Refining a minibinder against a SnoaL-like domain

The target is a SnoaL-like domain-containing protein, and the sequence used here may represent only one domain of it.

Target sequence: MSSKTRTALTAGLLAVALGLGATATASAGTPRSVSGKPSDDITRIADFYGAYIDAVTDEDSGNLGTALRGHYLTADFQQELAAWEDTEHADGVLRAQNVPLAWKVTDHGSTANRTEAVVTLTWSKDTTTKLVVDMARDSRRIDHIGEQGTAAR

The binder is a 72-residue miniprotein built from helices and strands.

Starting binder sequence: RRRFRRRFRYLKEFLEFLRRNGPDALEELEEALKKKGVDIDDVAVIILQDPDEDEYYFVFPDGEVLVIRIKR

The predicted pose of the binder on its target:
């Protein structure tokens, strides 16, 4: 039998919680807010992923997704992504053909010269993927996106 | 339920790739779509790689996942 893992990564464990929690239960009374510092590297990676995902969700975004790659990624990495996309037939930033339902950027350890983050992409209540994203601190540009457990750690 | 948008330029090329390199996998995908009454445009396609294989995760609206592996 060829190895298959059609089971279980995501299937039914949270179905009960989804059935009960499907109603949006906002914290009433307090406006939600989001903040960040422009100089913070984790904020910069989050700015990229948030804007990129929003841009590629909408067909009318024009070249915004490409412009975001140009602003946040090194030129060499942009070319590496294009080659990967030609081979794999998917978006290399997201490692998917679709836009995720949610994203989260988490600091994953940094040195004096590099910031590394884990980007968690949510595809359903039970399915996430994790990407490891590296940024050189001096250029403030992302030069690597890999899968969880890749050499980029 | 959250809406998401498919990047159409990849889907056609990907389906051609499956037809050439994994026709049994394409048939399995098509059967799953038919069984669930779901259009491919409502299924998320995610690509994960391990050293020897590409893994394609097809995430259906009900939360079920079909995993297909094709050797590199």
């Amino acid at each position: 039998m060829s190895s298959k893992t059609r089971t279980a990564l995501t299937a039914g464990l949270l179905a009960v919680a989804l059935g009960l929690g499907a109603t949006a239960t906002a914290s009433a009374g307090t406006p939600r807010s989001v903040s960040g510092k422009p100089s913070d590297d984790i904020t910069r990676i989050a700015d990229f992923y948030g804007a990129y995902i929003d841009a590629v969700t909408d067909e009318d975004s024009g070249n915004l997704g490409t412009a975001l790659r140009g602003h946040y990624l090194t030129a060499d990495f942009q070319q590496e992504l294009a080659a990967w996309e030609d081979t794999e037939h998917a978006d290399g930033v997201l490692r998917a053909q679709n836009v995720p339902l949610a994203w989260k950027v988490t600091d994953h350890g940094s040195t004096a010269n590099r910031t590394e983050a884990v980007v968690t992409l949510t595809w359903s209540k039970d399915t996430t993927t994790k990407l490891v994203v590296d940024m050189a601190r001096d250029s403030r540009r992302i030069d690597h996106i890999g899968e969880q457990g890749t050499a980029a750690r | 339920r959250r809406r998401f948008r498919r990047r159409f330029r990849y889907l056609k090329e990907f389906l051609e790739f499956l037809r050439r390199n994994g026709p049994d996998a394409l048939e399995e995908l098509e059967e799953a779509l038919k069984k669930k009454g779901v259009d491919i445009d409502d299924v998320a396609v995610i690509i994960l790689q391990d050293p020897d294989e590409d893994e394609y995760y097809f995430v259906f609206p009900d939360g079920e996942v079909l995993v297909i592996r094709i050797k590199r």

The site centres on a target loop running from His89 to Val99, flanked by helical residues such as Trp84 and Glu88 and strand residues such as Trp123 and Thr129. The binder meets it mainly with its first helix and first strand. Every structure and change in binding described here is a computed prediction, not a measurement. Each candidate is made from, and compared with, the best design so far, called the parent sequence.

1. The first candidate changes Tyr10 to Trp and Leu66 to Met. Tyr10, in the binder's first helix, lies against target His89, Ala90, Asp91 and Gln97, while Leu66, in the third strand, has no lasting target contact. The pair is predicted to diminish binding sharply and is dropped. No reliable complex emerges. The larger indole may fit poorly against the loop, though Met66 could also disturb the binder's fold.

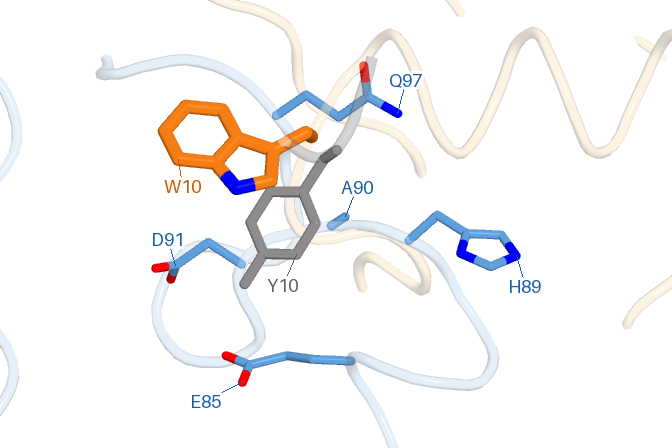
Tyr10 to Trp near target His89, Ala90, Asp91 and Gln97, with the old side chain gray, the new one orange and target residues blue. These views use one predicted model apiece and draw its polar contacts as dashes; the text follows the consensus of the predictions, so the two can differ.

2. Next come Glu13 to Arg and Ile46 to Lys. Glu13, in the first helix, touches target His89, and Ile46, in the first strand, rests on target Ala96 and Trp123. Predicted affinity decreases steeply, so the parent sequence stays. There is no dependable model to inspect, but a charged lysine on that nonpolar patch is a plausible cause, as is the charge reversal beside the histidine.

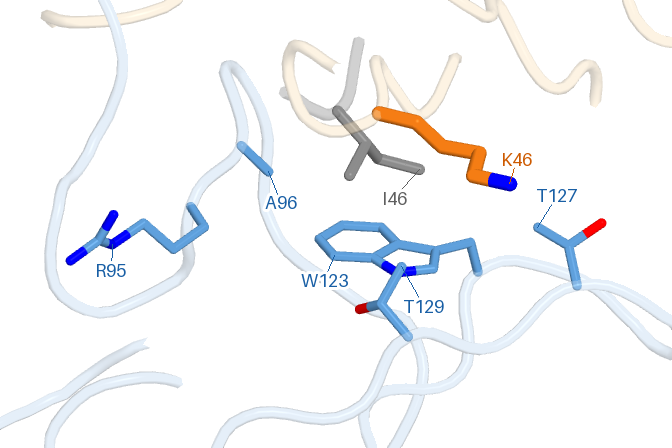
Ile46 to Lys beside target Ala96, Trp123 and Thr129.

3. This candidate combines Leu11 to Val, Arg69 to Phe and Arg72 to Tyr. Helical Leu11 grazes target Gln97, Arg69 in the third strand touches target Thr5, and terminal Arg72 just reaches target Glu88. The set is predicted to be strongly deleterious and is discarded. The binder has no convincing placement, and these few peripheral contacts do not explain why.

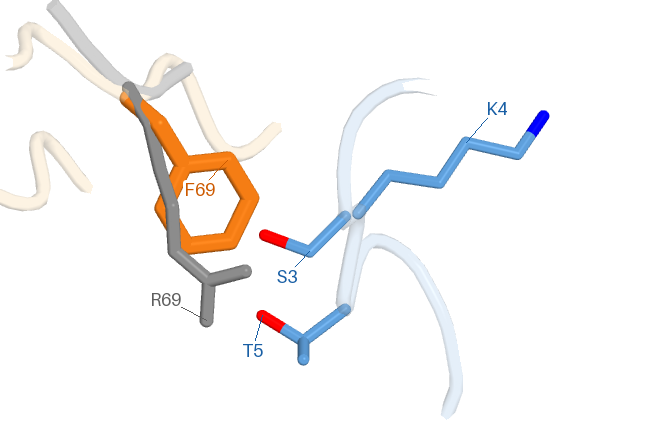
Arg69 to Phe near target Ser3, Lys4 and Thr5.

4. The replacements are Arg7 to Ile, Val43 to Glu and Ile46 to Val. Arg7 in the first helix and Val43 in a loop only brush target Gln97 and Asn98, respectively, while Ile46 covers target Ala96 and Trp123. Predicted affinity again decreases greatly, and none is kept. With the docking uncertain, one can only suggest that valine covers less of the nonpolar patch, or that glutamate is poorly accommodated at the interface's edge.

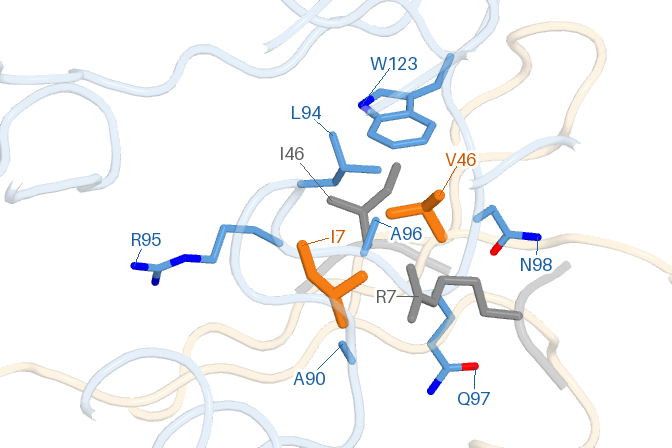
Ile46 to Val and Arg7 to Ile around target Ala96, Gln97 and Trp123.

5. Here the changes are Phe4 to Leu and Ile47 to Glu. Phe4, in the binder's opening loop, skims target Leu101. Ile47, in the first strand, sits against target Trp84, Ala90 and Ala96 and pairs its backbone with target Arg95. The candidate is predicted to diminish binding severely and is set aside. It yields no trustworthy complex, perhaps because burying a carboxylate among nonpolar side chains is costly.

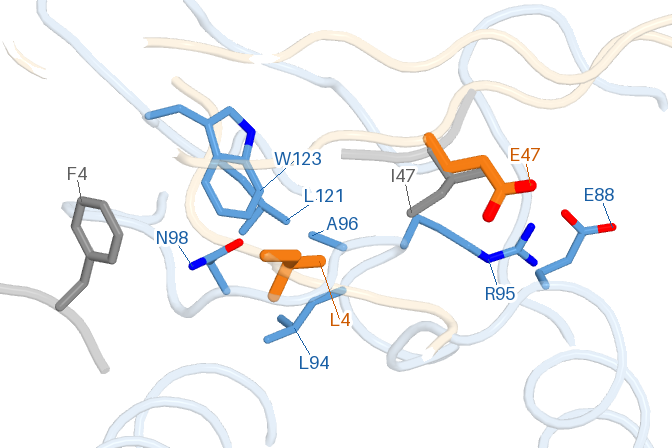
Ile47 to Glu and Phe4 to Leu, with target Glu88, Arg95, Ala96 and Trp123.

6. Leu11 to Lys comes with Ala44 to Arg and Gln49 to Ala. Leu11 lightly touches target Gln97. In the first strand, Ala44 lies against target Asn98, and Gln49 hydrogen bonds to target Glu88 and, through a backbone contact, to Glu147. The predicted effect is highly deleterious, leaving the parent sequence unchanged. No arrangement is modelled with confidence. A long, charged arginine may not suit the space alanine occupied, but the three effects cannot be separated.

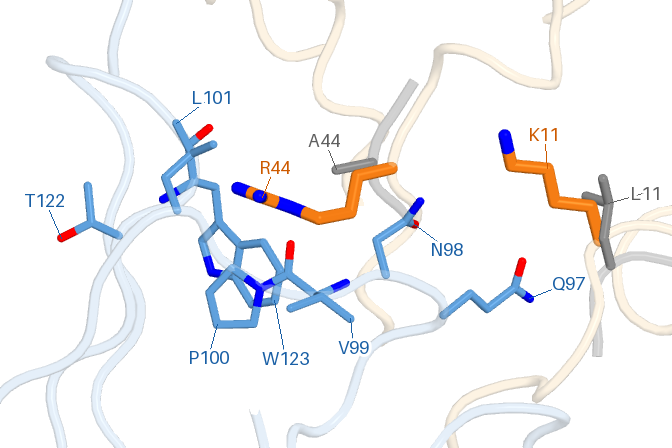
Ala44 to Arg and Leu11 to Lys near target Gln97, Asn98 and Trp123.

7. Now Arg7 to Phe is paired with Leu48 to Lys. Arg7 makes only glancing contact with target Gln97, and Leu48, in the first strand, rests on target Thr129 and Glu147. The pair is predicted to boost binding and becomes the parent sequence. The binder shifts, and Phe7 nestles among target Val56, Asp91, Leu94, Gln97, Asn98 and Val99, with a backbone hydrogen bond to Gln97. Binder Arg5 also gains backbone pairing with target Val99. Since Lys48 hardly reaches target Glu147, the ring filling a partly hydrophobic pocket is the likelier source of the gain.

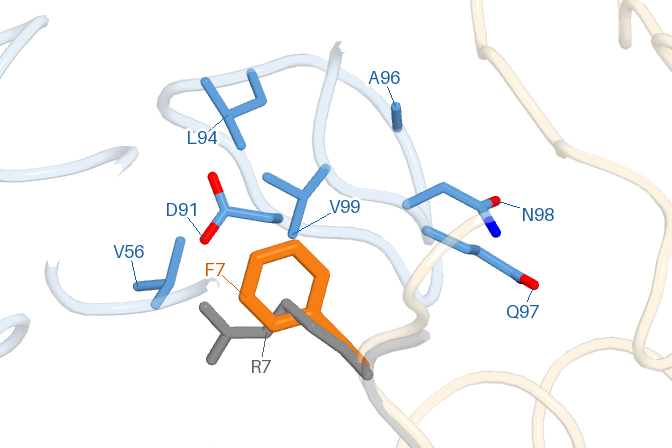
Arg7 to Phe among target Val56, Asp91, Leu94, Gln97, Asn98 and Val99.

8. Two neighbours in the first helix change, Arg5 to Trp and Arg6 to Val. Arg5 touches target Thr57 and Val99, forms a salt bridge with target Glu59 and makes backbone hydrogen bonds with target Asn98 and Val99. Arg6 hydrogen bonds to target Gln97. Predicted affinity decreases drastically, and the candidate is abandoned. No credible complex remains, possibly because neither new side chain can offer the charge or polar reach of arginine.

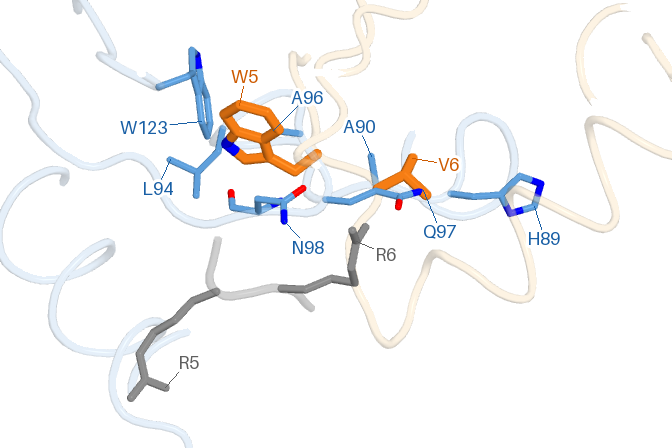
Arg5 to Trp and Arg6 to Val, with target Leu94, Ala96, Gln97 and Asn98.

9. The next pair is Arg6 to Met and Asp54 to Glu. Arg6 has its hydrogen bond to target Gln97, while Asp54, in the second strand, sits close to the similarly charged target Glu88. This is predicted to be deleterious and is not carried forward. Met6 finds no steady partner, and binder Tyr10 loses contact with target Gln97. Glu54 still faces the target's carboxylate, so the candidate seems to give up contacts without relieving the repulsion, despite some new ones at binder Val43 and Ile46.

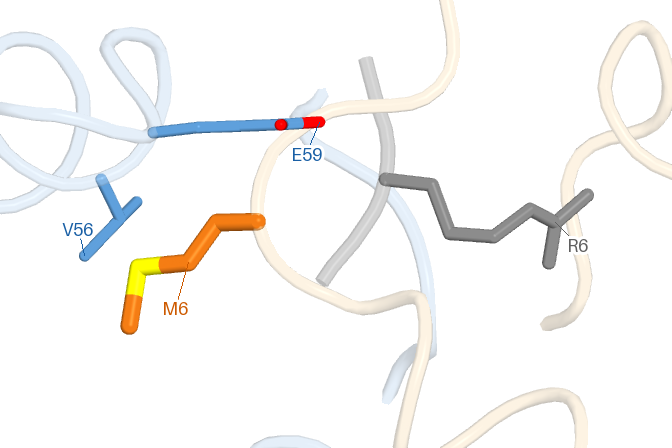
Arg6 to Met near target Val56 and Glu59.

10. Tyr10 to Thr and Phe14 to Asn replace two aromatics in the first helix. Tyr10 spans target His89, Ala90, Asp91 and Gln97, and Phe14 also lies on Gln97. Together they are predicted to diminish binding greatly, so the parent sequence stands. Asn14 hydrogen bonds to target Gln97, but Thr10 no longer holds the target, and the shifted binder loses the contacts of its Glu13 and Phe17 with target His89. Small polar side chains apparently cannot replace the broad surface of the rings.

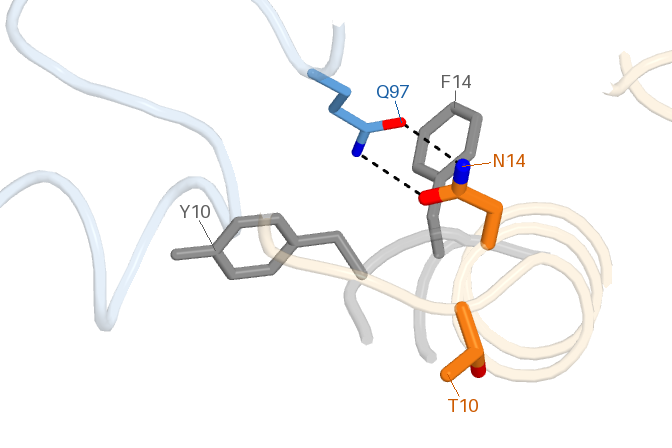
Tyr10 to Thr and Phe14 to Asn beside target Gln97.

11. This candidate carries one replacement, Ala44 to Ile, where the first strand touches target Asn98. Predicted affinity increases, and Ile44 is kept. It retains that contact and reaches target Trp123. As the binder resettles, its Ile46 gains target Thr129, its Val43 makes a backbone hydrogen bond to target Asn98, and its Phe14 moves from target Gln97 to His89, while Arg6 lets go of Gln97. The gain belongs to this replacement, probably because a branched, nonpolar side chain suits both the strand and the tryptophan's surface.

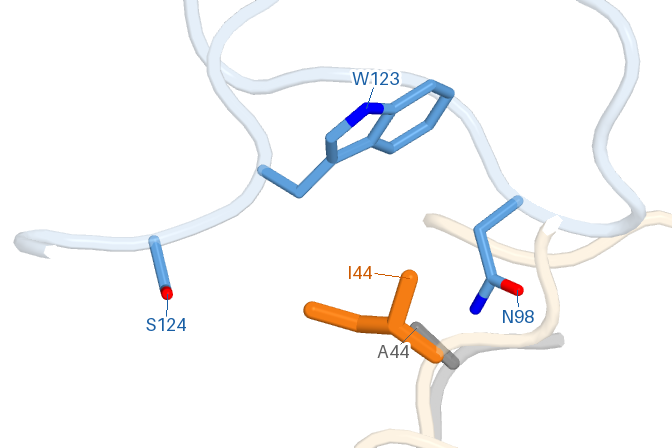
Ala44 to Ile beside target Asn98, Trp123 and Ser124.

12. Ile47 to Val is tested with Asp54 to Thr. Ile47 contacts target Trp84, Ala90, Arg95 and Ala96, and Asp54 still faces target Glu88. The combination is predicted to be beneficial and becomes the parent sequence. Val47 keeps target Trp84, Ala90 and the backbone pairing with Arg95, while Thr54 touches and hydrogen bonds to target Glu88. The binder's third strand also gains contacts with the target's N-terminal segment. Exchanging repulsion for a hydrogen bond is an attractive explanation, although valine may contribute.

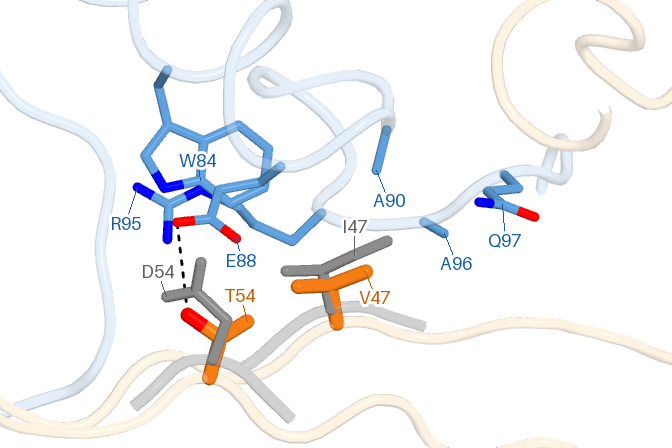
Ile47 to Val and Asp54 to Thr, with target Trp84, Glu88, Ala90 and Arg95.

13. The replacements are Phe4 to Ala and Tyr10 to Phe. Phe4 now brushes target Asn98 and Val99, and Tyr10 covers target Glu85, His89, Ala90, Asp91 and Gln97. The result is predicted to be neutral, and neither is adopted. Phe10 touches the same residues, suggesting that the hydroxyl is dispensable. Ala4 gains backbone pairing with target Thr57 and contact with Glu59, while the shifted binder loses some hold on the target's N-terminal segment.

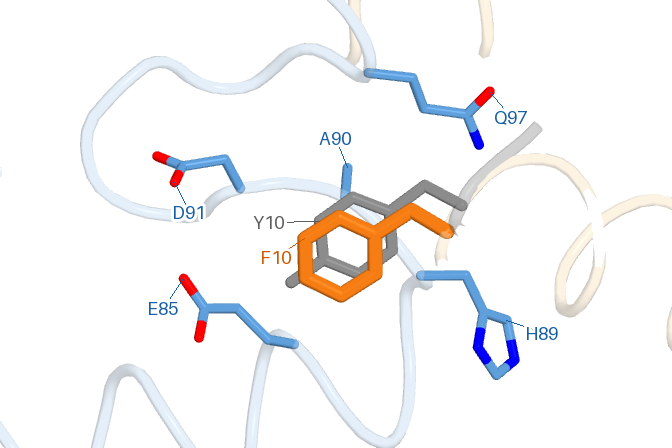
Tyr10 to Phe against target Glu85, His89, Ala90, Asp91 and Gln97.

14. This candidate has Tyr10 to Leu, Lys48 to His and Tyr56 to Asn. Tyr10 lies across the target loop, Lys48 scarcely meets target Glu147, and Tyr56, in the second strand, hydrogen bonds to both the side chain and backbone of target Glu88. Predicted affinity decreases, and the parent sequence is retained. His48 gains a hydrogen bond to target Glu147, but Leu10 misses target Glu85 and Gln97, and Asn56 loses its hold on the target. The loss of reach at the two tyrosine positions probably outweighs the new bond.

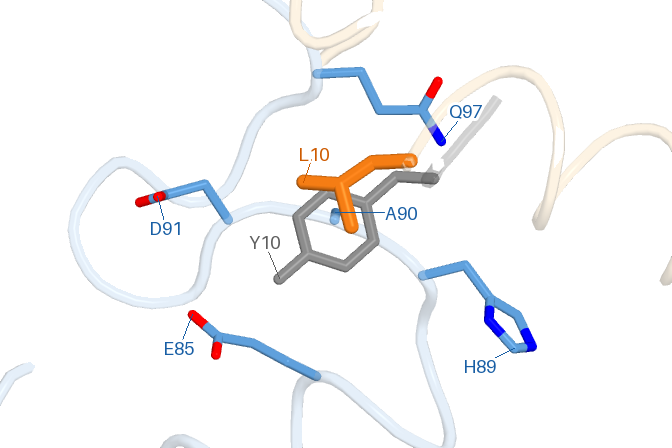
Tyr10 to Leu against target Glu85, His89, Ala90, Asp91 and Gln97.

15. Glu13 to Gln is made alone, at a residue that touches and hydrogen bonds to target His89. Predicted affinity is essentially unchanged, so Glu13 stays. Glutamine preserves both interactions, although the binder shifts and sheds some contacts with the target's N-terminal segment. The negative charge appears unnecessary for engaging this histidine.

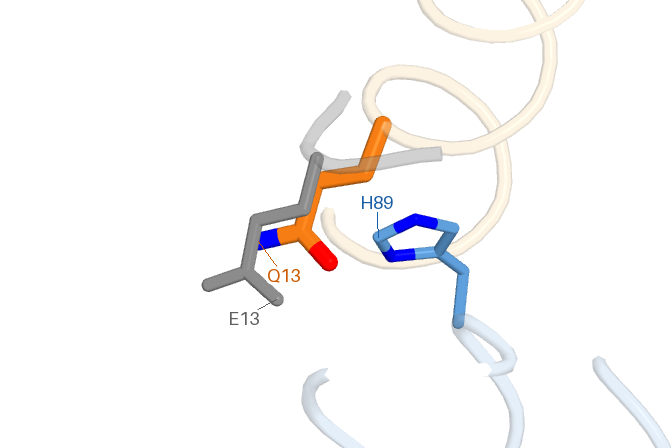
Glu13 to Gln beside target His89.

16. Tyr10 to Phe, Leu11 to Lys and Gln49 to Ala are combined. Tyr10 covers the target loop and Glu85, Leu11 grazes target Gln97, and Gln49 hydrogen bonds to target Trp84 and, through a backbone contact, to Glu147. The trio is predicted to boost binding and becomes the parent sequence. Phe10 keeps the loop contacts, Lys11 lies along target Gln97 and hydrogen bonds to Asn98, and Ala49 sits against target Trp84. Binder Phe4 gains target Thr57 and Val99, though backbone bonds at binder Arg5 and Phe7 are lost. Lysine's long stem and polar tip plausibly suit the two amides. Lys11 and Ala49 also appeared in candidate 6, which casts suspicion on Arg44 there, although the parent sequence has since changed.

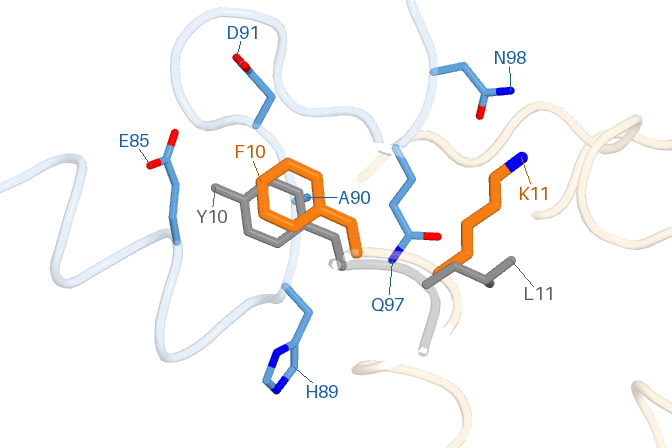
Tyr10 to Phe and Leu11 to Lys near target His89, Ala90, Asp91, Gln97 and Asn98.

17. Glu13 to Gln returns with Val43 to Thr. Glu13 engages target His89, and Val43 makes a backbone hydrogen bond to target Asn98. This pair is predicted to be neutral and is not taken up. Both interactions survive, as one might expect when side chains keep their shape and one of the bonds involves the main chain.

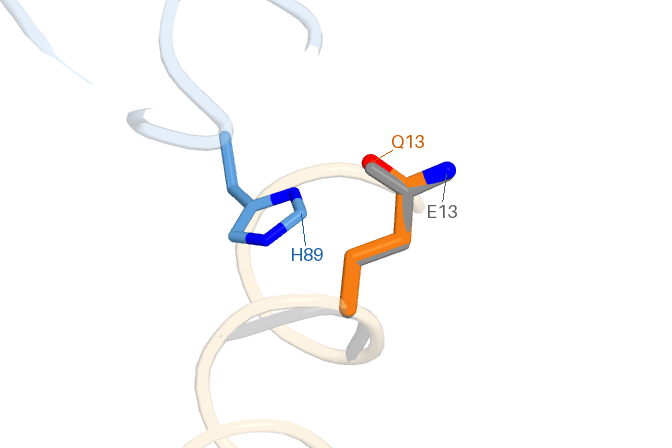
Glu13 to Gln next to target His89.

18. Arg3 to Tyr accompanies Phe10 to Val. Arg3, in the opening loop, just touches target Thr57, and Phe10 covers target His89, Ala90, Asp91 and Gln97. The candidate is predicted to diminish binding, and the parent sequence stays. Tyr3 finds no lasting contact and Val10 retains only target Gln97. The binder shifts, with its Phe4 leaving target Thr57 and Val99 and its Phe7 leaving target Leu94. Valine is probably too small to seat the helix on the loop.

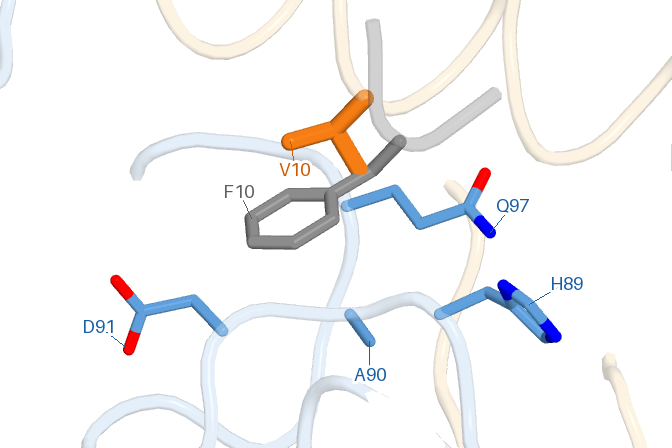
Phe10 to Val against target His89, Ala90, Asp91 and Gln97.

The best design overall is candidate 16. It differs from the start by Phe7, Phe10, Lys11, Ile44, Val47, Lys48, Ala49 and Thr54. Its predicted binding is far better than that of the starting binder, and its interface is modelled with confidence.

Final binder sequence: RRRFRRFFRFKKEFLEFLRRNGPDALEELEEALKKKGVDIDDVIVIVKADPDETEYYFVFPDGEVLVIRIKR

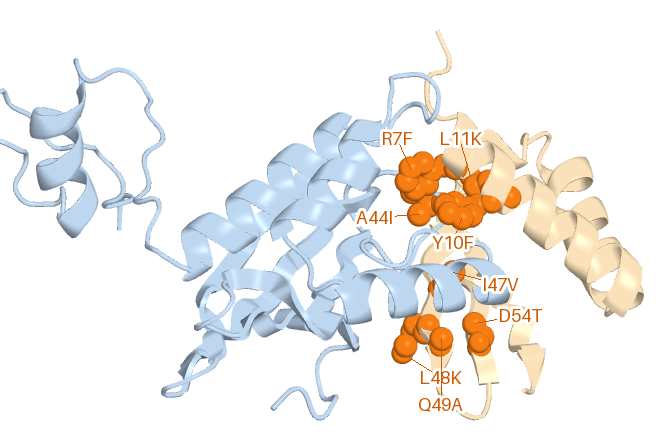
The final complex, with the target pale blue, the binder pale orange and side chains that differ from the start as orange spheres.

For this target, the predictions favor a helix that lays aromatic rings on the loop from His89 to Val99. Binder position 7 suits phenylalanine, reaching target Val56, Leu94 and Val99. Position 10 suits phenylalanine or tyrosine, since every candidate with tryptophan or a smaller residue there is predicted to bind less well, though each carries other replacements. Around these, Phe14 rests on target His89, glutamate or glutamine at 13 hydrogen bonds to it, and Lys11 reaches target Asn98. Arg6 forms salt bridges with target Glu85 and Asp91, despite lying near target Arg69.

The predictions also favor a first strand that pairs its backbone with target Arg95 and Gln97 through binder positions 47 and 45. Its side chains should be nonpolar, with isoleucine at 44 and 46 against target Trp123, and valine at 47 and alanine at 49 against target Trp84. Target Glu88 is best met by hydrogen-bond donors such as binder Thr54 and Tyr56, with Arg72 supplying the opposite charge. The things to avoid appear to be charged side chains at binder positions 44, 46 and 47, an acidic residue at 54, and the loss of the aromatic rings that cover the target loop.